The target is acyl-coenzyme A thioesterase THEM4, from Bacillota; the sequence shown may be one domain of it.

Target sequence: MSEHSLTRQAMEAALRALEQQVQEEQAGTINSWLCPHFESCDPEGRIYTCSFALRKEYANPGGTLHGGLVGVIFDTAMGHLSALYAGGMTPTVTMNISYLRPVPVDGPVLVRSRLDKPGQTINYISAEAFTASAPEKILATASGAYLALRNK

Starting binder, the first parent sequence: DDEEEEKEEKEIEELFKTLIQVFKQAKDFLKKMKKNGDGDEDEEMIIILMFAFKQVKKQLKRKLKDKDEDILKELEELAKMFEELLEEYEKN

Computed backbone of the complex, before any changes:
């Protein structure tokens, strides 16, 4: 097994463990209802892709995912990636979201996050949301800054 | 339920295999860093491995809470070895 394959497996295991922690420790909360499901990762590119199972109960009056819940799925995905590279919890400092297309609630939505610049103090992460059936049609994007005081 | 127990036992086995693999990879990376000096990419990989070990150990410890004491002891021994490995690296 190659060195890259083992590192990817370790990254995957960590991200799956965070997913399991959400389900077990936060059962009965919105976090457990909007829990990420691991899809893929790339430690060299610092990329993490997960999916969120959505339901019609998560819709706004127009029938698509509530804009605040778009924020929840982005914050969870980017936060988990940030925590991985910081070696621990990294609180959200800022997050900006651009809503490009309606996010359907009748199937899973994928979020692909990338750590753009690791830092001693701040992790800068960008992300995009899409569906598996039309991955080129980006539904929303986000950028965020996460406090990463791991060395302290 | 027997089906649920079988699934959980397989998950425990896979998590343990993962911990051992993470430990071995961390040991290999630290040996390389000692021999060849520090690289930024090597530090990132060690951070990933450290976090992975911590998270998988936490998950496994929860699943072993009410189960076989011998396996729980093996987990704690592996965790102690990993801590000792990291302490040696931090001193250098």
């Amino acid at each position: 097994m190659s060195e890259h394959s083992l590192t990817r497996q370790a990254m995957e295991a960590a991200l799956r463990a965070l997913e399991q922690q959400v389900q077990e420790e936060q059962a009965g909360t919105i976090n457990s209802w909007l829990c990420p499901h691991f899809e893929s990762c790339d430690p060299e590119g610092r990329i993490y892709t997960c999916s969120f199972a959505l339901r019609k109960e998560y819709a706004n009056p127009g029938g698509t995912l509530h804009g605040g819940l778009v924020g929840v799925i982005f914050d969870t995905a980017m936060g988990h990636l940030s925590a991985l590279y910081a070696g621990g919890m990294t609180p959200t400092v800022t997050m900006n979201i651009s809503y490009l297309r309606p996010v359907p609630v009748d199937g899973p939505v994928l979020v692909r996050s990338r750590l753009d610049k690791p830092g001693q103090t701040i992790n800068y992460i960008s992300a995009e949301a899409f569906t598996a059936s039309a991955p080129e049609k980006i539904l929303a994007t986000a950028s965020g800054a996460y406090l990463a005081l791991r060395n302290k | 339920d027997d089906e649920e127990e079988e699934k959980e036992e397989k998950e425990i086995e896979e998590l343990f295999k993962t911990l051992i693999q993470v430990f071995k990879q961390a040991k290999d990376f630290l040996k390389k860093m000692k021999k060849n000096g520090d690289g930024d990419e090597d530090e990132e990989m060690i951070i990933i491995l450290m976090f992975a070990f911590k998270q998988v150990k936490k998950q496994l410890k929860r699943k072993l809470k009410d189960k076989d004491e011998d396996i729980l002891k093996e987990l704690e021994e592996l965790a102690k070895m990993f801590e000792e490995l990291l302490e040696e690296y931090e001193k250098n």

Every structure and every gain or loss in binding described here is computed by a structure prediction model, and none has been measured in a laboratory.

### Round 1: T18E

The affinity conferred by T18E is predicted to trail that of the parent sequence, so the parent stays as it is. Position 18 lies on the binder's first helix, where Thr18 only grazes the target's Ala13. The new glutamate still grazes Ala13 and reaches the target's Gln9 just as lightly. Meanwhile the binder's Gln25, further along the same helix, loses a hydrogen bond to the backbone of the target's Thr7. That loss may account for the weaker prediction, since the replacement itself gains so little.

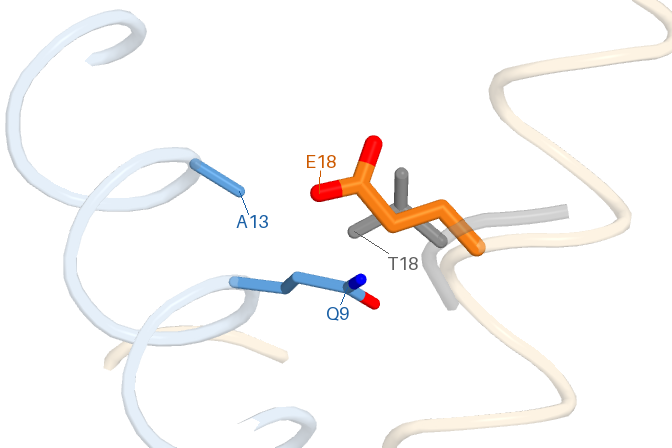
T18E on the binder, with the old side chain in gray, the new one in orange, and the target's Gln9 and Ala13 in blue. These views use one predicted model apiece and draw its polar contacts as dashes; the description keeps to bonds found in a majority of the models.

### Round 2: V22M + I47A + F51I

The V22M + I47A + F51I variant looks like a far worse binder than the parent sequence, by prediction, and is dropped. In the parent, Val22 on helix 1 lightly meets the target's Ala10. On helix 2, Ile47 rests against the target's Tyr85, and Phe51 fills a pocket formed by the target's Ala14, Leu18, Ala83, Leu84, Gly87 and Gly88. With all three replacements the model no longer settles on a reliable arrangement, so no new contacts can be read. A likely factor is lost bulk at 47 and 51, though the three changes cannot be separated.

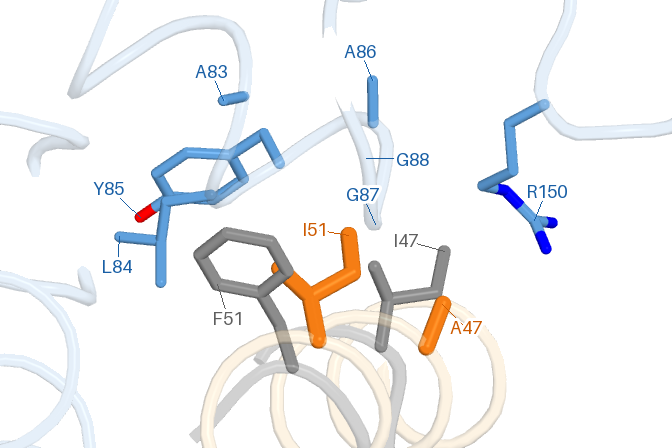
I47A and F51I, with the variant laid onto the earlier design's pose, near the target's Ala83, Leu84, Tyr85, Gly87 and Gly88.

### Round 3: F51Y + Q55S + R62I

F51Y + Q55S + R62I — predicted call: much worse. The parent sequence is kept. All three positions are on the binder's helix 2. Phe51 sits in the pocket described above; Gln55 lightly touches the target's Ala14, Ala17, Leu18 and Gln21; Arg62 forms salt bridges with the target's Glu24 and Glu25. Again the modelled interface is too uncertain to show what replaces these contacts. One plausible cost is electrostatic: isoleucine carries no charge to pair with the two glutamates. Whether that outweighs the changes at 51 and 55 is unknown.

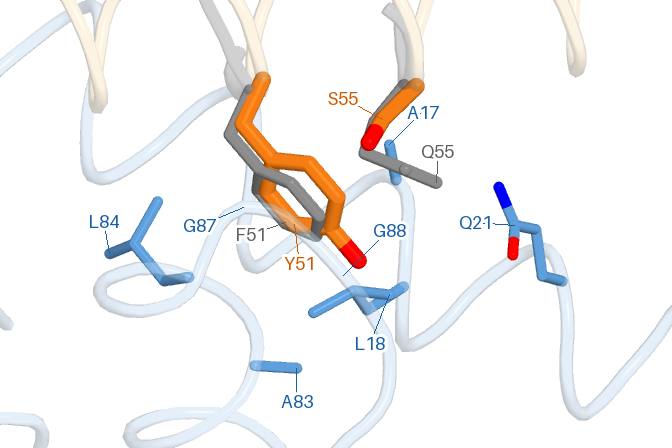
F51Y and Q55S on the binder, beside the target's Ala17, Leu18, Gln21, Ala83, Leu84, Gly87 and Gly88.

### Round 4: Q25M + V56A

The affinity conferred by Q25M + V56A is predicted to fall far short of the parent sequence's, and neither replacement is carried forward. In this parent, the side chain of Gln25 hydrogen-bonds to the backbone of the target's Glu3 and Thr7 and to the side chain of Thr7, while also resting against the target's Leu6. Val56, on helix 2, sits against the target's Ala13. The variant has no dependable modelled pose. Methionine cannot replace glutamine's side-chain hydrogen bonds, which may explain part of the drop; trimming valine to alanine may add to it.

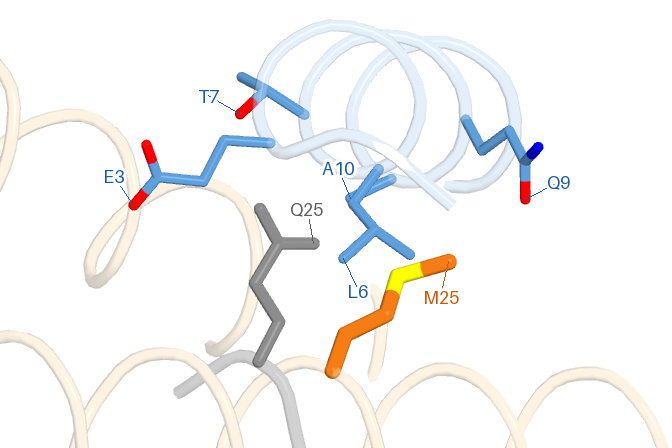
Q25M on the binder's first helix, near the target's Glu3, Leu6, Thr7, Gln9 and Ala10.

### Round 5: M45K + I47Q + Q55M

The M45K + I47Q + Q55M variant looks like a better binder than the parent sequence, by prediction, and all three replacements are carried forward. Met45 had lain against the target's Thr7 and Pro43; Lys45 instead forms a salt bridge with the target's Glu3. Gln47 keeps only light contact around the target's Tyr85, whereas Met55 now sits firmly against the target's Leu18. The binder's Ile48 also gains contact with the target's Ala10. Gln25 loses its hydrogen bonds to Glu3 and Thr7, yet the total still improves. The new charge pairing with Glu3 is a reasonable explanation, but the gain belongs to the set.

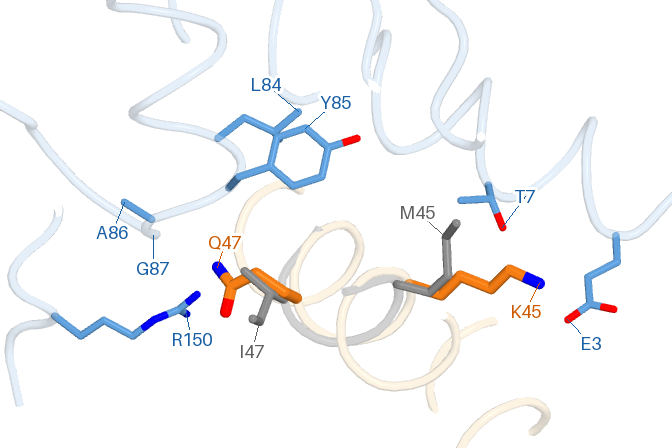
M45K and I47Q on the binder, with the target's Glu3, Thr7, Leu84, Tyr85, Ala86 and Gly87.

### Round 6: F29N + E44D + F51M

F29N + E44D + F51M — predicted call: worse. The parent sequence is unchanged. On helix 1, Phe29 and its replacement Asn29 both make only slight contact with the target's Glu3. Asp44 preserves Glu44's salt bridge with the target's Arg46 and its contact with Tyr85. The clearest difference is at 51: methionine still meets the target's Leu84 and Gly87 and picks up Leu18, but gives up Ala14 and Ala83. Losing the aromatic ring from this pocket may be what costs affinity, although the trio was tested only together.

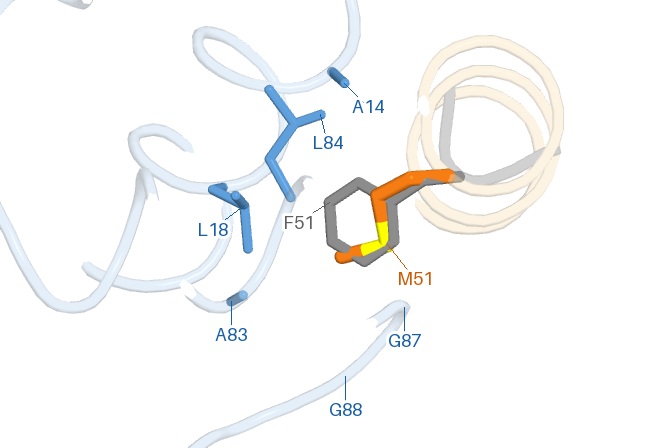
F51M on the binder, in the pocket formed by the target's Ala14, Leu18, Ala83, Leu84, Gly87 and Gly88.

### Round 7: E44R + K45N

The affinity conferred by E44R + K45N is predicted to trail that of the parent sequence by a wide margin, so both replacements are discarded. Glu44 pairs with the target's Arg46 through opposite charges. Arg44 puts a second positive charge near Arg46, even though it still lies against Tyr85 and also reaches the target's Pro118. Next door, Asn45 loses the salt bridge that Lys45 makes with the target's Glu3 and only brushes Thr7. The simplest inference is that two favorable charge pairings are lost at once, one of them turned into repulsion.

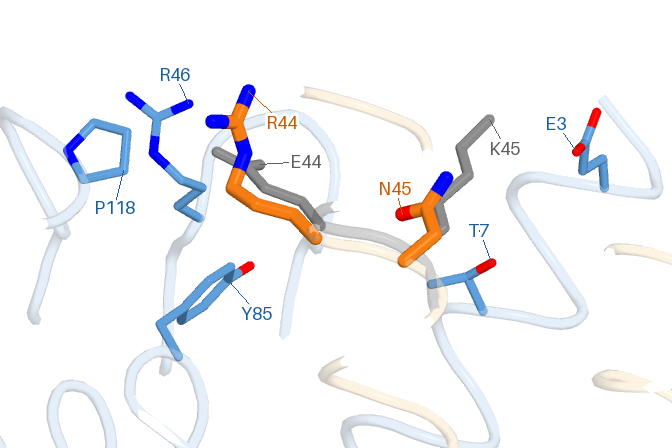
E44R and K45N on the binder, with the target's Glu3, Thr7, Arg46, Tyr85 and Pro118.

### Round 8: D1S + F29I

The D1S + F29I variant looks like a better binder than the parent sequence, by prediction, and both replacements are carried forward. Position 1 is in a loop at the start of the binder and has no steady contact with the target before or after. Phe29 only skims the target's Glu3, while Ile29 rests against it more fully, and the neighboring Lys45 now does the same. The smaller isoleucine may simply fit better beside Glu3, but D1S has not been tested alone, so its share is unknown.

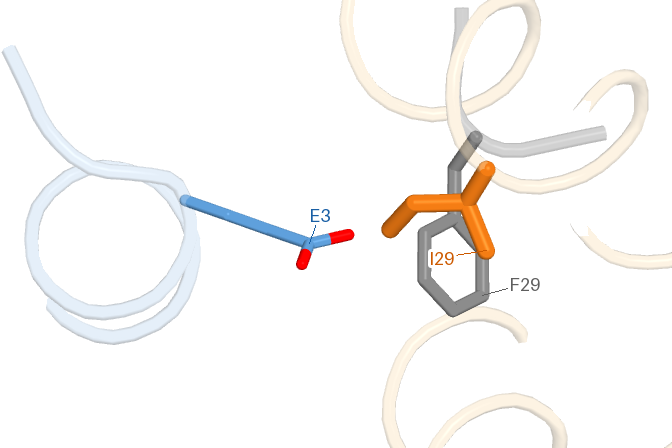
F29I on the binder's first helix, facing the target's Glu3.

### Round 9: I29T + I48V + K54R

I29T + I48V + K54R — predicted call: much worse. The parent sequence stays. Thr29 loses the contact Ile29 has with the target's Glu3. Val48 keeps the target's Met11 and Tyr85 but drops Thr7 and Ala10. Arg54 no longer makes the hydrogen bond that the side chain of Lys54 forms with the backbone of the target's Gly87. A few contacts appear elsewhere, including the binder's Val22 against Ala10 and Met55 against Ala17, but they do not compensate. Shorter side chains at 29 and 48 plausibly leave less surface buried, though the loss at 54 may matter as much.

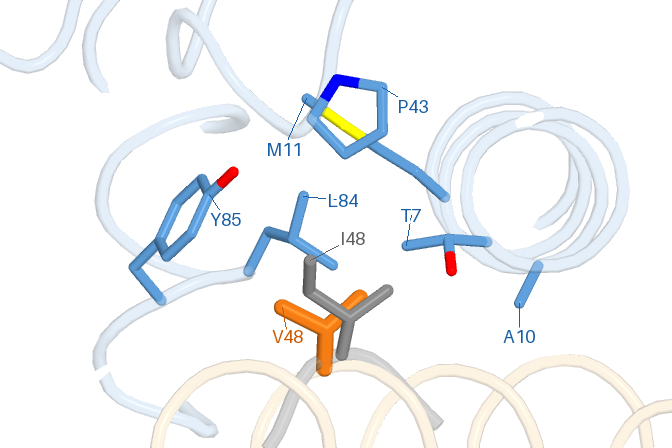
I48V on the binder's second helix, near the target's Thr7, Ala10, Met11, Pro43, Leu84 and Tyr85.

### Round 10: Q25L

The affinity conferred by Q25L is predicted to exceed that of the parent sequence, and this single replacement is carried forward. In the current parent, Gln25 no longer has the hydrogen bonds it started with; it simply lies against the target's Leu6. Leu25 occupies the same place. Elsewhere, the binder's Arg62 loses some contact with the target's Glu24. The likely reason for the gain is polarity: a greasy leucine suits a greasy leucine better than an amide that has no hydrogen-bonding partner on the target.

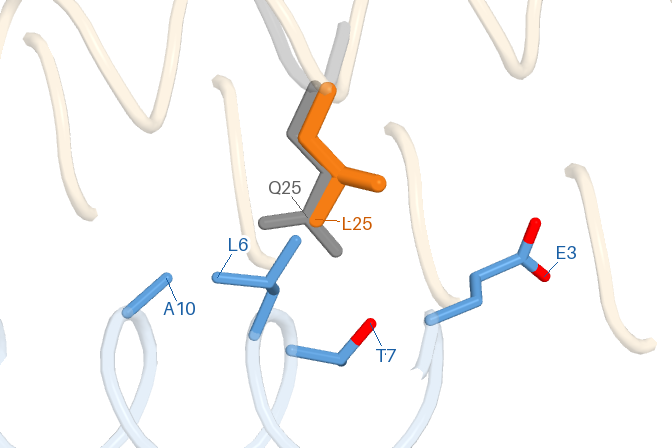
Q25L on the binder, beside the target's Glu3, Leu6, Thr7 and Ala10.

### Round 11: I29E + K45I

The I29E + K45I variant looks like a worse binder than the parent sequence, by prediction, so neither replacement is kept. Glu29 brings a negative charge close to the target's Glu3, which is also negative. Ile45 gives up Lys45's salt bridge with that same glutamate and settles against the target's Thr7 instead. The binder's Asp42 is no longer close to Glu3, which removes one like-charge contact. The result fits a simple reading: Glu3 favors a positive partner, and here it loses one while gaining a negative neighbor.

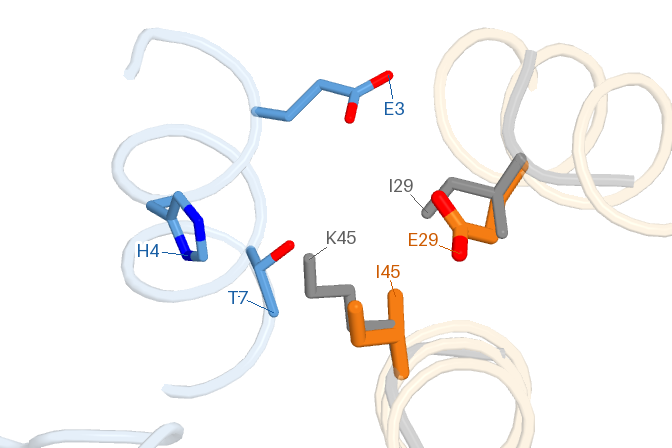
I29E and K45I on the binder, around the target's Glu3, His4 and Thr7.

### Round 12: M55Q

M55Q — predicted call: no difference. The parent sequence keeps Met55. This replacement restores the glutamine that the starting binder had at this position, and Gln55 still rests against the target's Leu18. The binder's Lys58, one helical turn along, loses its hydrogen bond to the target's Gln21. The preserved contact with Leu18 probably explains why so little changes: both side chains are long enough to cover it.

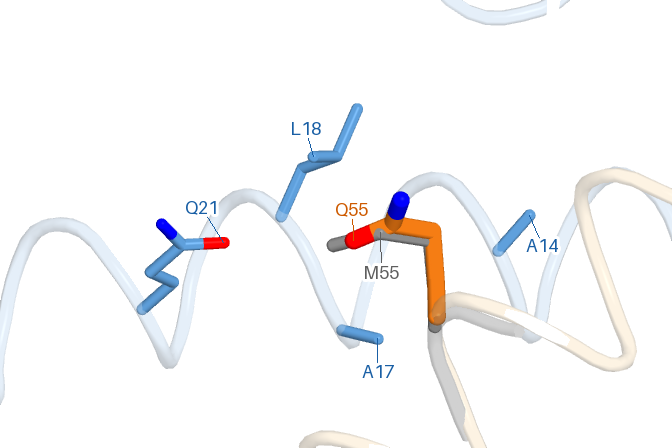
M55Q on the binder, with the target's Ala14, Ala17, Leu18 and Gln21.

### Round 13: T18E + Q59L

The affinity conferred by T18E + Q59L is predicted to equal that of the parent sequence, which therefore stands. Glu18 now hydrogen-bonds to the target's Gln9 and lies against Ala13, a fuller engagement than in round 1. Leu59 keeps the contacts of Gln59 with the target's Ala17 and Gln20. The binder's Gln21 gains contact with the target's Leu6, while Lys45 loses some contact with Glu3. These small gains and losses may cancel, but the contacts alone do not settle it.

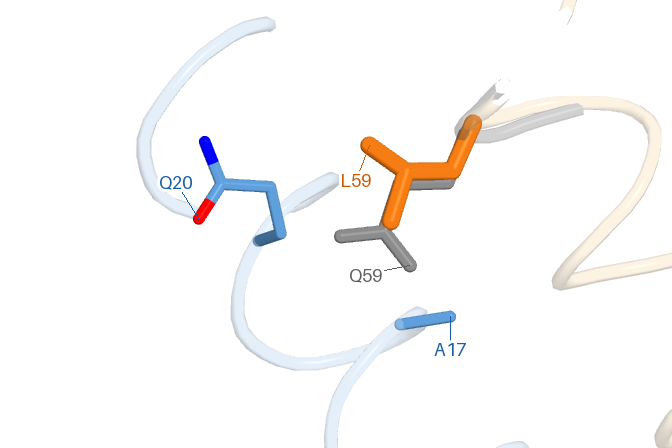
Q59L on the binder's second helix, near the target's Ala17 and Gln20.

### Round 14: Q59L

The Q59L variant looks like neither a better nor a worse binder than the parent sequence, by prediction, and the parent retains Gln59. Tested alone, Leu59 again covers the target's Ala17 and Gln20, just as glutamine does. Around it, the binder's Lys58 gains contact with the target's Gln21, and Arg62 shifts contact from Gln21 to Glu24. With one nonpolar and one polar neighbor on the target, this position plausibly tolerates either kind of side chain.

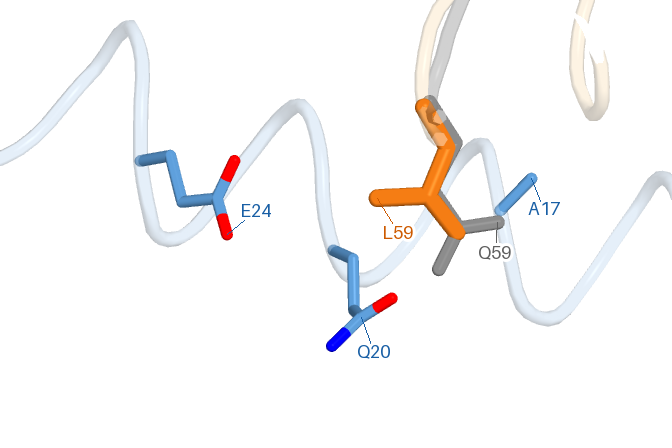
Q59L as a single replacement, beside the target's Ala17, Gln20 and Glu24.

### Round 15: I48W + R62K

I48W + R62K — predicted call: much worse. The parent sequence is retained. Trp48 touches more of the target than Ile48 does, reaching Ala10, Met11, Pro43, Leu84 and Tyr85, though it loses Thr7. Lys62 keeps a salt bridge with the target's Glu25 but loses the one with Glu24. At the other end of the interface, the binder's Ile29, Lys32 and Lys45 all lose contacts with the target's Glu3, including Lys32's salt bridge. The bulky tryptophan may push the helices out of place, so that local gains are paid for elsewhere.

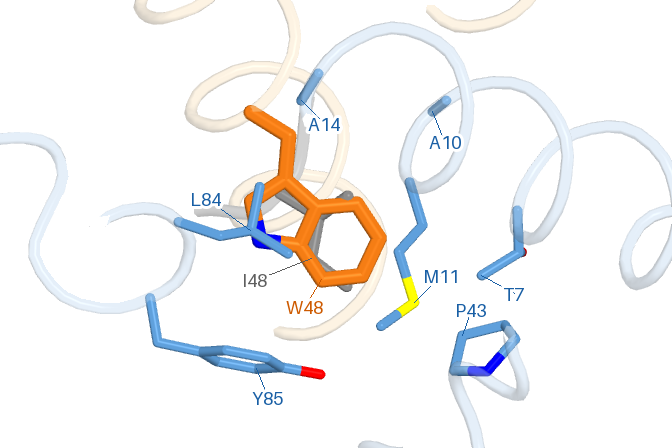
I48W on the binder, among the target's Thr7, Ala10, Met11, Ala14, Pro43, Leu84 and Tyr85.

### Round 16: Q59L + L86M

The affinity conferred by Q59L + L86M is predicted to equal that of the parent sequence, and neither replacement is adopted. Leu59 once more holds the target's Ala17 and Gln20. Position 86 is on the binder's third helix, with no steady contact to the target as leucine or as methionine. A swap between two nonpolar residues away from the interface would be expected to change little.

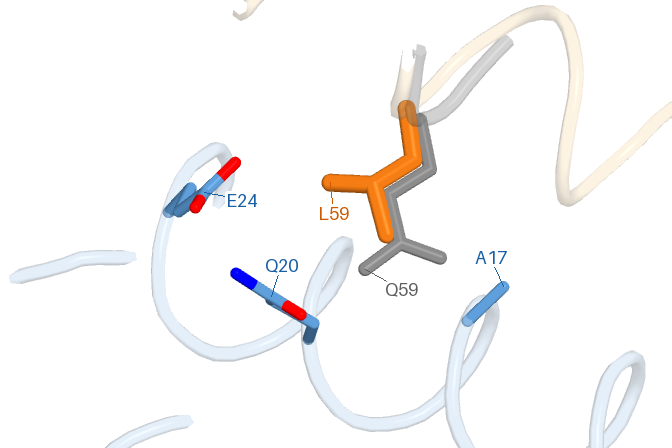
Q59L on the binder, with the target's Ala17, Gln20 and Glu24.

### The final design

The best design is the parent sequence established in round 10. It carries D1S, Q25L, F29I, M45K, I47Q and Q55M, and is predicted to bind far better than the starting binder.

Final binder: SDEEEEKEEKEIEELFKTLIQVFKLAKDILKKMKKNGDGDEDEEKIQILMFAFKMVKKQLKRKLKDKDEDILKELEELAKMFEELLEEYEKN

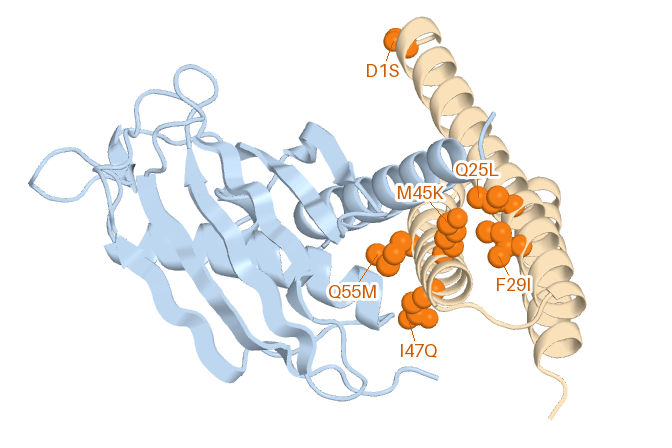
The whole final complex, with the target in pale blue, the binder in pale orange, and the side chains that differ from the start as orange spheres.

### What this target wants from a binder

The predictions favor two binder helices with a greasy center and charged edges. At the center, Phe51 fills the pocket around the target's Ala14, Leu18, Ala83, Leu84 and Gly87. Isoleucine, tyrosine and methionine there all appear in losing variants, though always alongside other changes. Ile48 suits its place against Thr7, Met11 and Tyr85; valine and tryptophan also appear only in losing combinations, so a medium-sized nonpolar side chain is the safer choice.

On helix 1, leucine at 25 is the best-supported single replacement, matching the target's Leu6. Isoleucine at 29 is favored beside Glu3, while a negative charge there is best avoided.

At the edges, charges should oppose the target's: Lys32 and Lys45 toward Glu3, Glu44 toward Arg46, and Arg62 toward Glu24 and Glu25. Variants that remove or reverse these pairings at 44, 45 or 62 fare worse, again in combinations. Lys54, which hydrogen-bonds to the backbone of Gly87, also seems worth keeping.

Positions 55 and 59 are more forgiving: methionine or glutamine at 55, and glutamine or leucine at 59, come out about equal. Effort is better spent on protecting the Phe51 pocket and the charge pairings than on those two sites.